The binder covered a mostly helical patch of gluconokinase, where small alanine and glycine residues lay between phenylalanines and charged side chains formed the rim. Every structure and binding effect described here was computed, and none was measured.

Target sequence: MVIIVMGISGAGKTATGSALAHAVGWTFLEGDNYHPPGNIEKMRHGQSLNDADRAPWLERLRILIAEQLEQDKDTILACSALQHEYRQLLQVNADHVRFIFLKGDFDLIHRRLKKRHGHFMTAGLLASQFEALEPPRDAFTLNIAEPVVSLVAKIRQQFDI

Starting binder, 64 residues: NKRENFFKIKNIIMKGLDENEKFDEDTAAELYKLYIEGKKEEFLKIFKKYFGEKDYEIVKKLLQ

Predicted structure:
Amino acid sequence: MVIIVMGISGAGKTATGSALAHAVGWTFLEGDNYHPPGNIEKMRHGQSLNDADRAPWLERLRILIAEQLEQDKDTILACSALQHEYRQLLQVNADHVRFIFLKGDFDLIHRRLKKRHGHFMTAGLLASQFEALEPPRDAFTLNIAEPVVSLVAKIRQQFDI
Amino acid sequence: NKRENFFKIKNIIMKGLDENEKFDEDTAAELYKLYIEGKKEEFLKIFKKYFGEKDYEIVKKLLQ
Repeated sequence: MVIIVMGISGAGKTATGSALAHAVGWTFLEGDNYHPPGNIEKMRHGQSLNDADRAPWLERLRILIAEQLEQDKDTILACSALQHEYRQLLQVNADHVRFIFLKGDFDLIHRRLKKRHGHFMTAGLLASQFEALEPPRDAFTLNIAEPVVSLVAKIRQQFDI
Repeated sequence: NKRENFFKIKNIIMKGLDENEKFDEDTAAELYKLYIEGKKEEFLKIFKKYFGEKDYEIVKKLLQ
């Protein structure tokens, strides 16, 4: 099974995803590690990625998810997956690819980003992500105001893992 | 379209951060929050304190 932990940057996908993977003994994969070099340079310069930039990255993740399922390798993947079209591409198997949505208010996520990265450009970039977000219909939705340990416990109960 | 309108508003806010010493990142963050929450009247009330009437009328139209 592959569980994709999705949400806006600063929602805690890596923190919750890695803690979950550790608790259940699964592989943890950071989706941002699979960007082509051109995307990495854009993100380093504070530039937004467009659909053409994301296409090869999403295809790489789709292949990666398919490889995990073929190897019977239980995996937690952190990926923003903000649009329905992206989630459809990543869901290579409807029964064995599942989504967790880490949901948070603008204020909460902004405060967390300020603590880590300071004020510069984070509010405008955050607003762009909220504008791009298409809330999932079929994900297990969790509120990021809860502690990571509580989120992990709820995920384990939901998926019987 | 809605995404085009958002980018136009964002460009105006970013220009204000560069050009108006009294308009800071905390005020911009409040404007972005009010935009995302759909609080159009509150957005415009704060916006007009820092931006000229031309930008105000542009943004007022974009929020409709």

The binder's first helix set F6 against target A127, S128 and E131. Its second laid Y32 and I36 around target F106 and A127, while binder D26 and K33 formed salt bridges with target K114 and D107. Each candidate was made from, and compared with, the best design so far, called the baseline. All substitutions are in the binder.

The first candidate, E25D, shortened a second-helix acid that had no steady target contact. It was expected to hurt binding. The aspartate only grazed target A123, which does little to explain the loss.

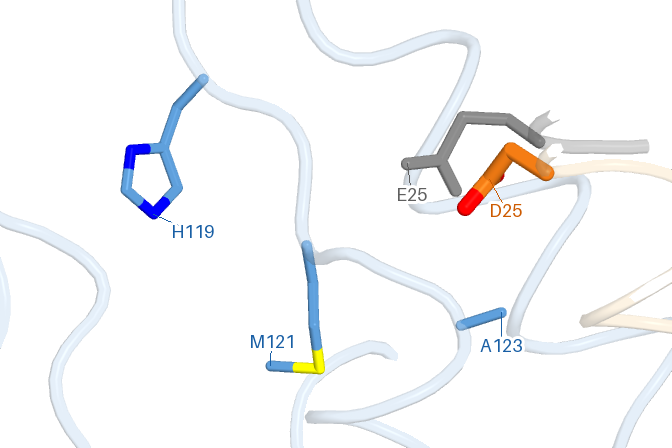
E25D near target H119, M121 and A123, with the old side chain gray, the new one orange and target residues blue. Only one of the repeated predictions is pictured each time, with dashes for its possible hydrogen bonds; only those that persist from model to model count as bonds in the text.

K2A/K10F/A29M/Y35R spanned both helices. K2 had rested on target E131, and K10 had touched G124 and hydrogen-bonded to S128; A29 had brushed F106, H110 and A123, and Y35 had brushed E131. The combination was expected to hurt badly. No reliable binding arrangement emerged, and blame cannot be assigned to any one substitution.

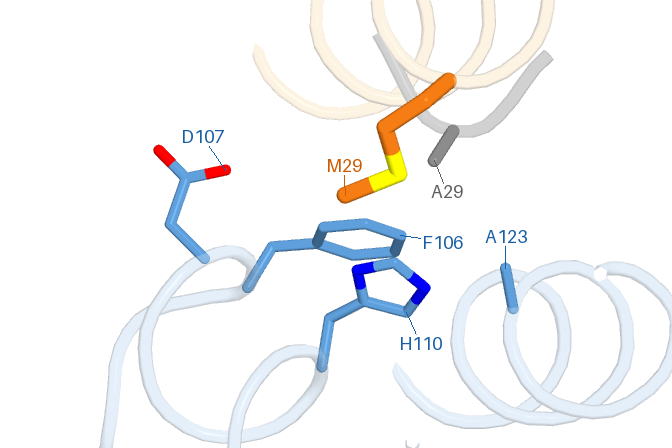
A29M beside target F106, D107, H110 and A123.

Y32L replaced the ring lying against target F106, A123, G124 and A127. This alone was expected to hurt greatly, and the binder could no longer be placed confidently. A flat ring probably covers such small residues better than branched leucine does.

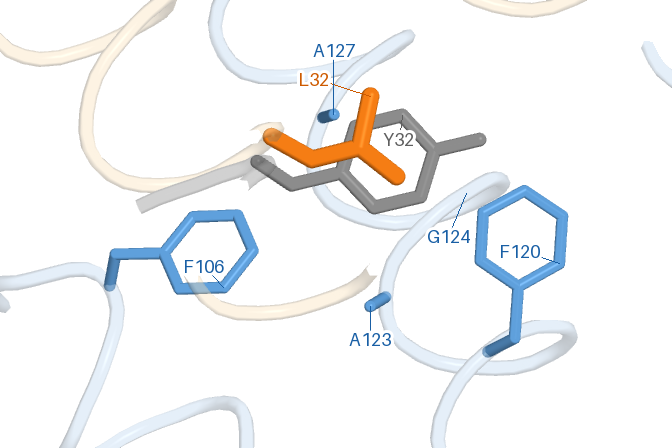
Y32L with target F106, F120, A123, G124 and A127.

K10N/E25D/Y32F/I36F revisited the lysine at target S128, the uninvolved glutamate and that tyrosine, and also changed I36, which packed against target F106, A127 and F130. Together they were expected to help, and this became the baseline.

N10 hydrogen-bonded to target S128 and the G124 backbone. D25 bonded to H110 and the A123 backbone and touched F120. F32 kept the tyrosine's partners, while F36 added E131. Binder A29 also settled against target H110, though K33 left F106. No single substitution can take the credit, but E25D's different showing here suggests that its value depended on its neighbors.

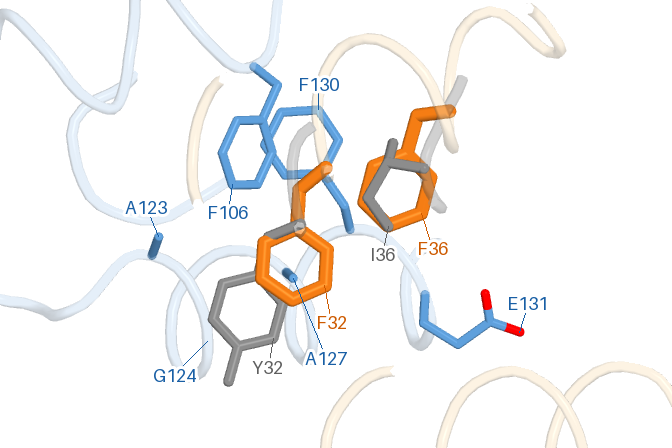
Y32F and I36F with target F106, A123, G124, A127, F130 and E131.

F36W enlarged the ring contacting target F106, A127, F130 and E131. It was expected to hurt severely. Yet tryptophan kept the hydrophobic partners and hydrogen-bonded to E131, and binder F7, M14 and D25 gained contacts. These do not explain the result, though the larger ring may have shifted the binder's seating.

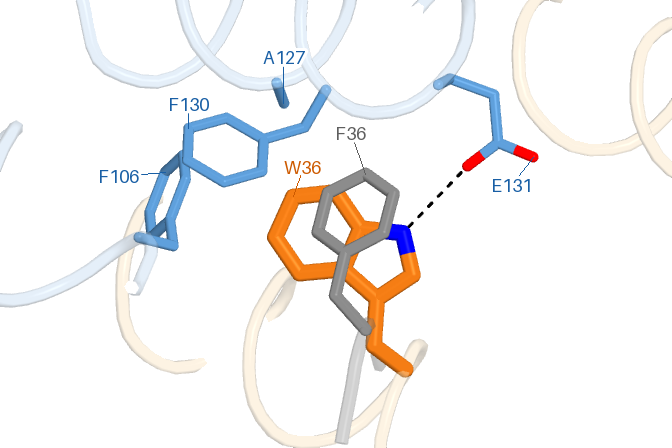
F36W against target F106, A127, F130 and E131.

K54E reversed a charge on the fourth helix, with no steady target contact. It was expected to make little difference. The glutamate likewise stayed clear of the target, and the baseline stood.

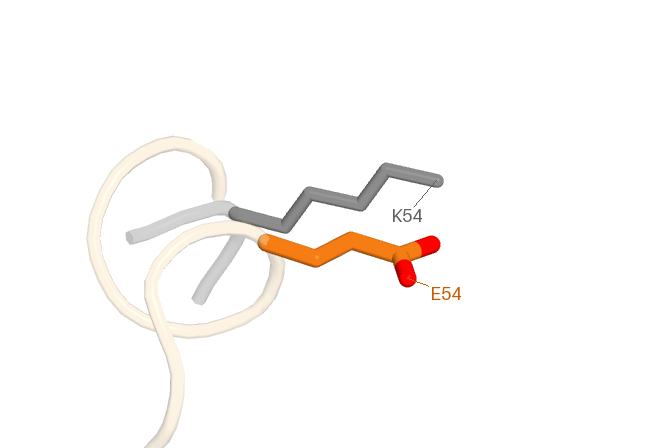
K54E, with no target residue close enough to draw.

In R3F/N10D/A29L/F36M, the outgoing R3 had skimmed target E131, A132 and E134, N10 had bonded to G124 and S128, A29 had touched H110, and F36 had lain by F106 and F130. The set was expected to hurt heavily and gave no trustworthy complex. Lost hydrogen bonding, crowding at 29 or the missing ring could each have contributed.

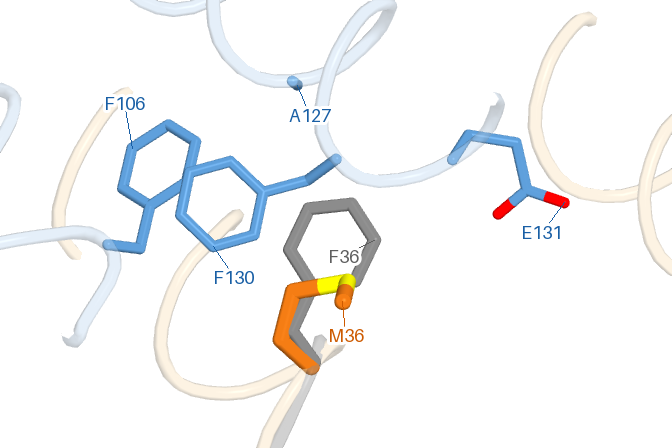
F36M, laid onto the earlier design's pose, with target F106, A127, F130 and E131.

Y35L exchanged a second-helix tyrosine that only brushed target E131. The substitution was expected to hurt. Leucine made no steady target contact; so light a loss explains little, and the tyrosine may also have supported the binder's fold.

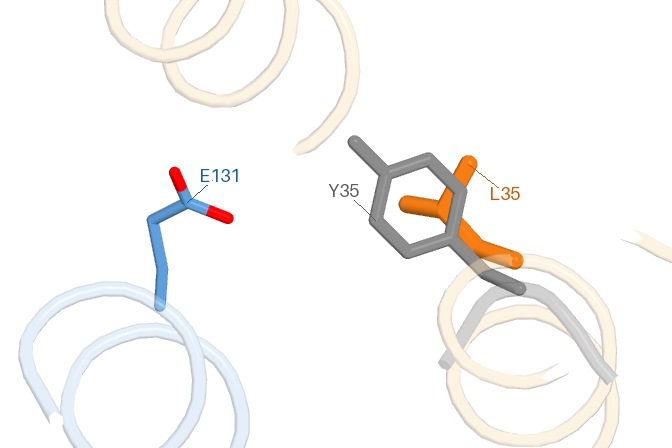
Y35L near target E131.

D25K put a long, positive side chain in place of the aspartate engaging target H110, F120 and A123. The reversal was expected to hurt greatly, with no dependable docking. Lysine presumably could not stand in for a short hydrogen-bond acceptor.

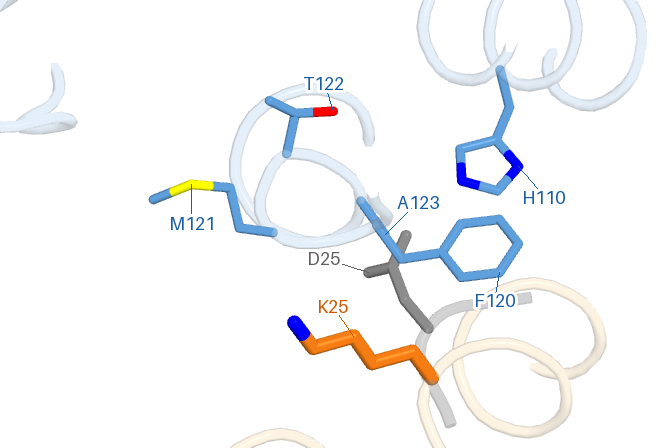
D25K with target H110, F120, M121, T122 and A123.

K2S/R3M/D25E/K39E altered the same aspartate, along with K2 and R3, both grazing target E131, and a loop lysine with no steady contact. This candidate was expected to hurt considerably. S2 and M3 still grazed E131 and E39 stayed away, while E25 kept F120 and the A123 backbone but lost H110. That lost bond is a plausible cause, as is the added net negative charge near an acidic rim.

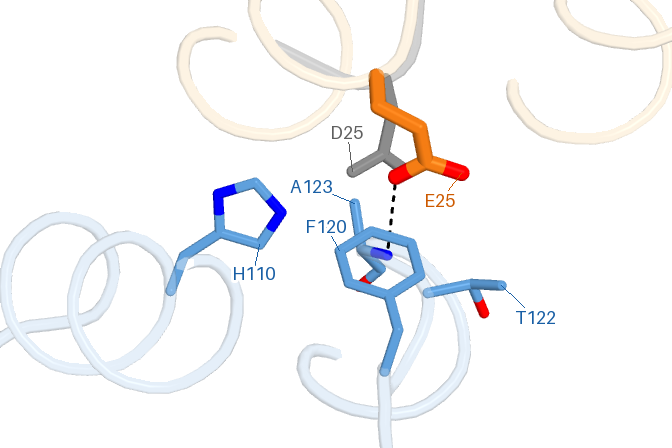
D25E with target H110, F120, T122 and A123.

F32Y restored the hydroxyl to the ring on target F106, A123, G124 and A127. It was expected to hurt. Tyrosine kept those partners, but binder N10 lost its hydrogen bonds to G124 and S128, suggesting that the hydroxyl disturbed the neighboring helix's fit.

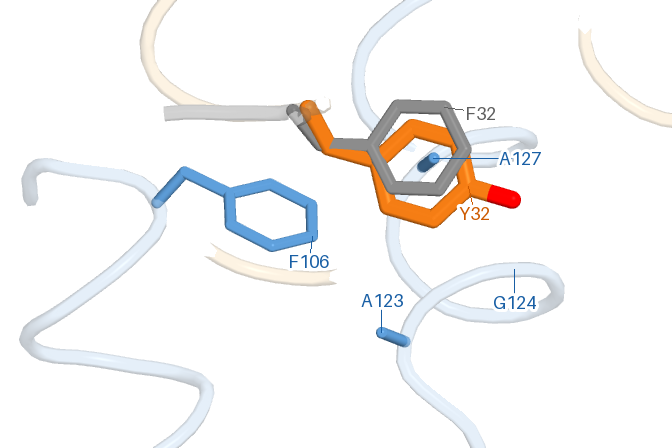
F32Y against target F106, A123, G124 and A127.

T27L changed a second-helix residue without steady target contact. It was expected to help and was carried forward. Leucine made no contact either, so the interface offers no explanation; its stronger preference for helices may have steadied the binder.

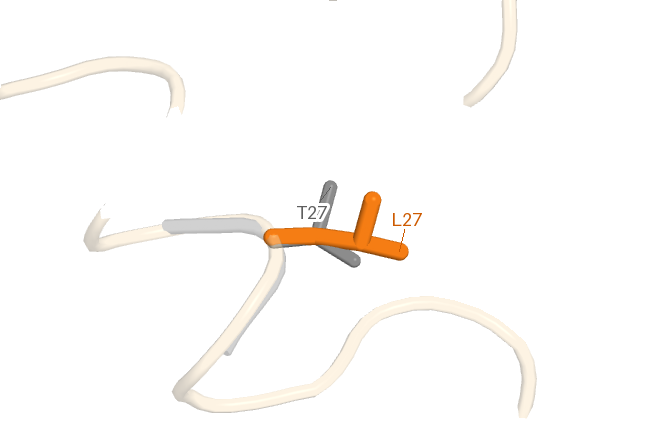
T27L, with no target residue within drawing range.

R3Y/D26N/A29N/F32L replaced an arginine skimming target E131 and A132, the salt-bridge partner of K114, the alanine on H110 and the ring over G124. The combination was expected to hurt sharply, and its placement was uncertain. Leucine at 32 had fared similarly before, although the other substitutions may have contributed.

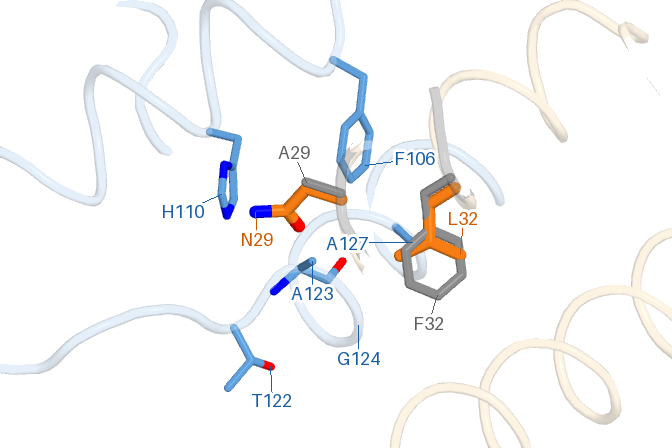
F32L and A29N, laid onto the earlier design's pose, with target F106, H110, T122, A123, G124 and A127.

L17V trimmed a first-helix residue that had no steady target contact. This was expected to help, making it the new baseline. Valine also stayed off the target, but binder D25 now packed against target A123, perhaps through a small adjustment between the binder's helices.

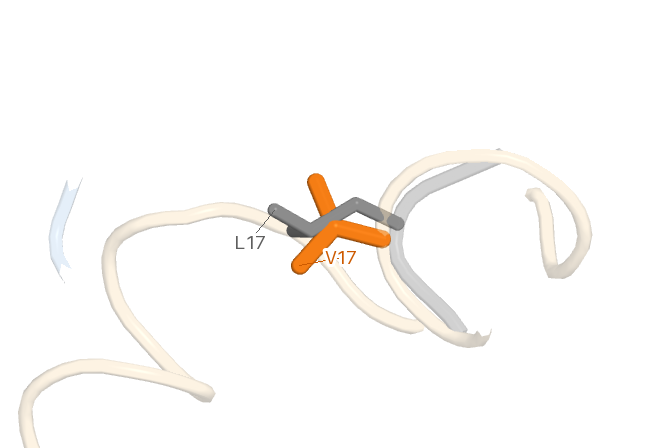
L17V, with no target residue nearby to draw.

D25E/L27T/F32A/F36I changed the aspartate on target H110, T122 and A123, the noncontacting leucine, and both rings around F106 and A127. It was expected to hurt badly. No convincing complex formed in the model, plausibly because so much aromatic surface went at once, though the effects cannot be separated.

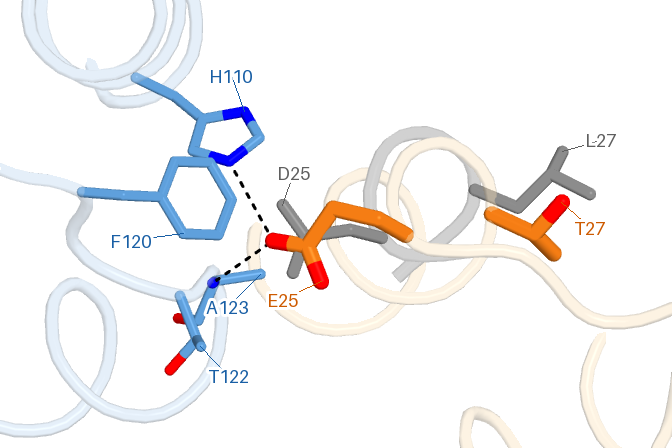
D25E and L27T with target H110, F120, T122 and A123.

N10A removed the amide bonded to target S128 and the G124 backbone. That single substitution was expected to hurt greatly. Alanine made no steady contact, supporting the idea that these hydrogen bonds anchored the first helix.

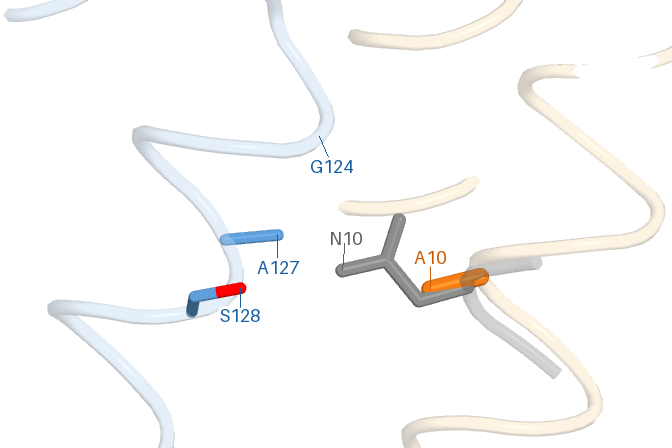
N10A near target G124, A127 and S128.

F7E swapped a first-helix ring, without steady target contact, for an acid. Predicted binding stayed about the same, and the baseline was kept. Glutamate merely brushed target S128, consistent with a peripheral position.

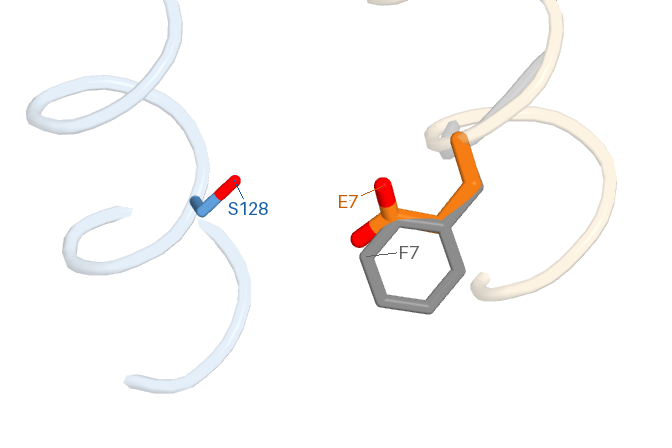
F7E beside target S128.

F32V shrank the side chain covering target F106, A123, G124 and A127. It was expected to hurt severely. Valine reached only F106 and A127, while binder D25 lost its packing on A123 and F36 lost E131. The ring apparently helped seat its neighbors too.

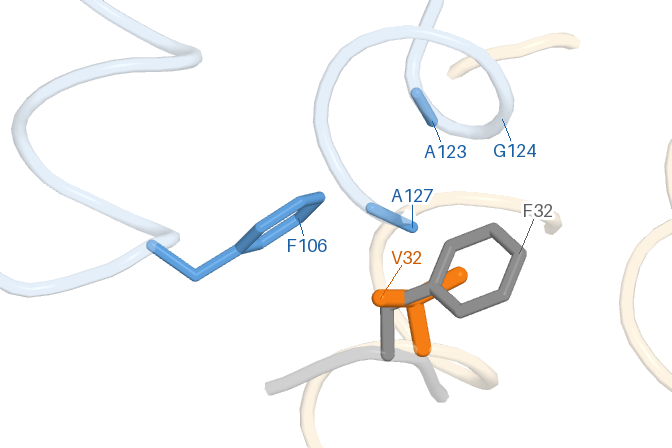
F32V with target F106, A123, G124 and A127.

The best design overall carried K10N/L17V/E25D/T27L/Y32F/I36F. It was expected to bind far better than the start, and its interface was modelled with confidence.

Final binder: NKRENFFKINNIIMKGVDENEKFDDDLAAELFKLYFEGKKEEFLKIFKKYFGEKDYEIVKKLLQ

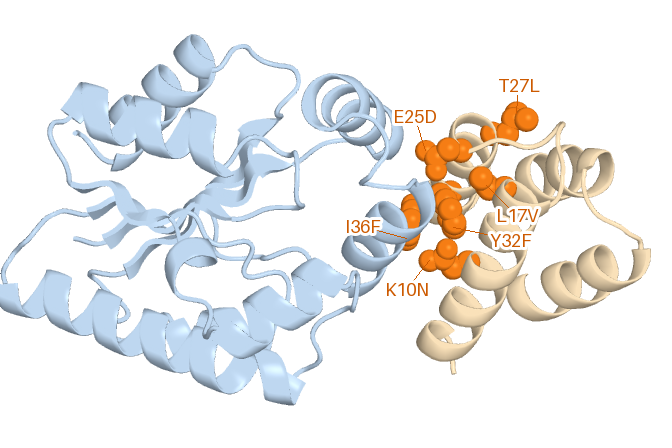
The final complex, with the target pale blue, the binder pale orange and side chains that differ from the start as orange spheres.

For this target, the predictions favor phenylalanine at binder position 32, over target F106, A123, G124 and A127, and another at 36, beside F130. Around these rings they favor short polar anchors: N10 for target G124 and S128, and D25 for H110 and the A123 backbone, the latter only once its neighbors had changed. Binder F6, M14, A29 and the salt bridges from D26 and K33 completed the interface, though none was tested alone. Away from the target, V17 and L27 were preferred, and Y35 was worth keeping at the edge. The predictions argue against smaller aliphatic residues or a hydroxyl at 32, tryptophan at 36, alanine at 10 and lysine at 25.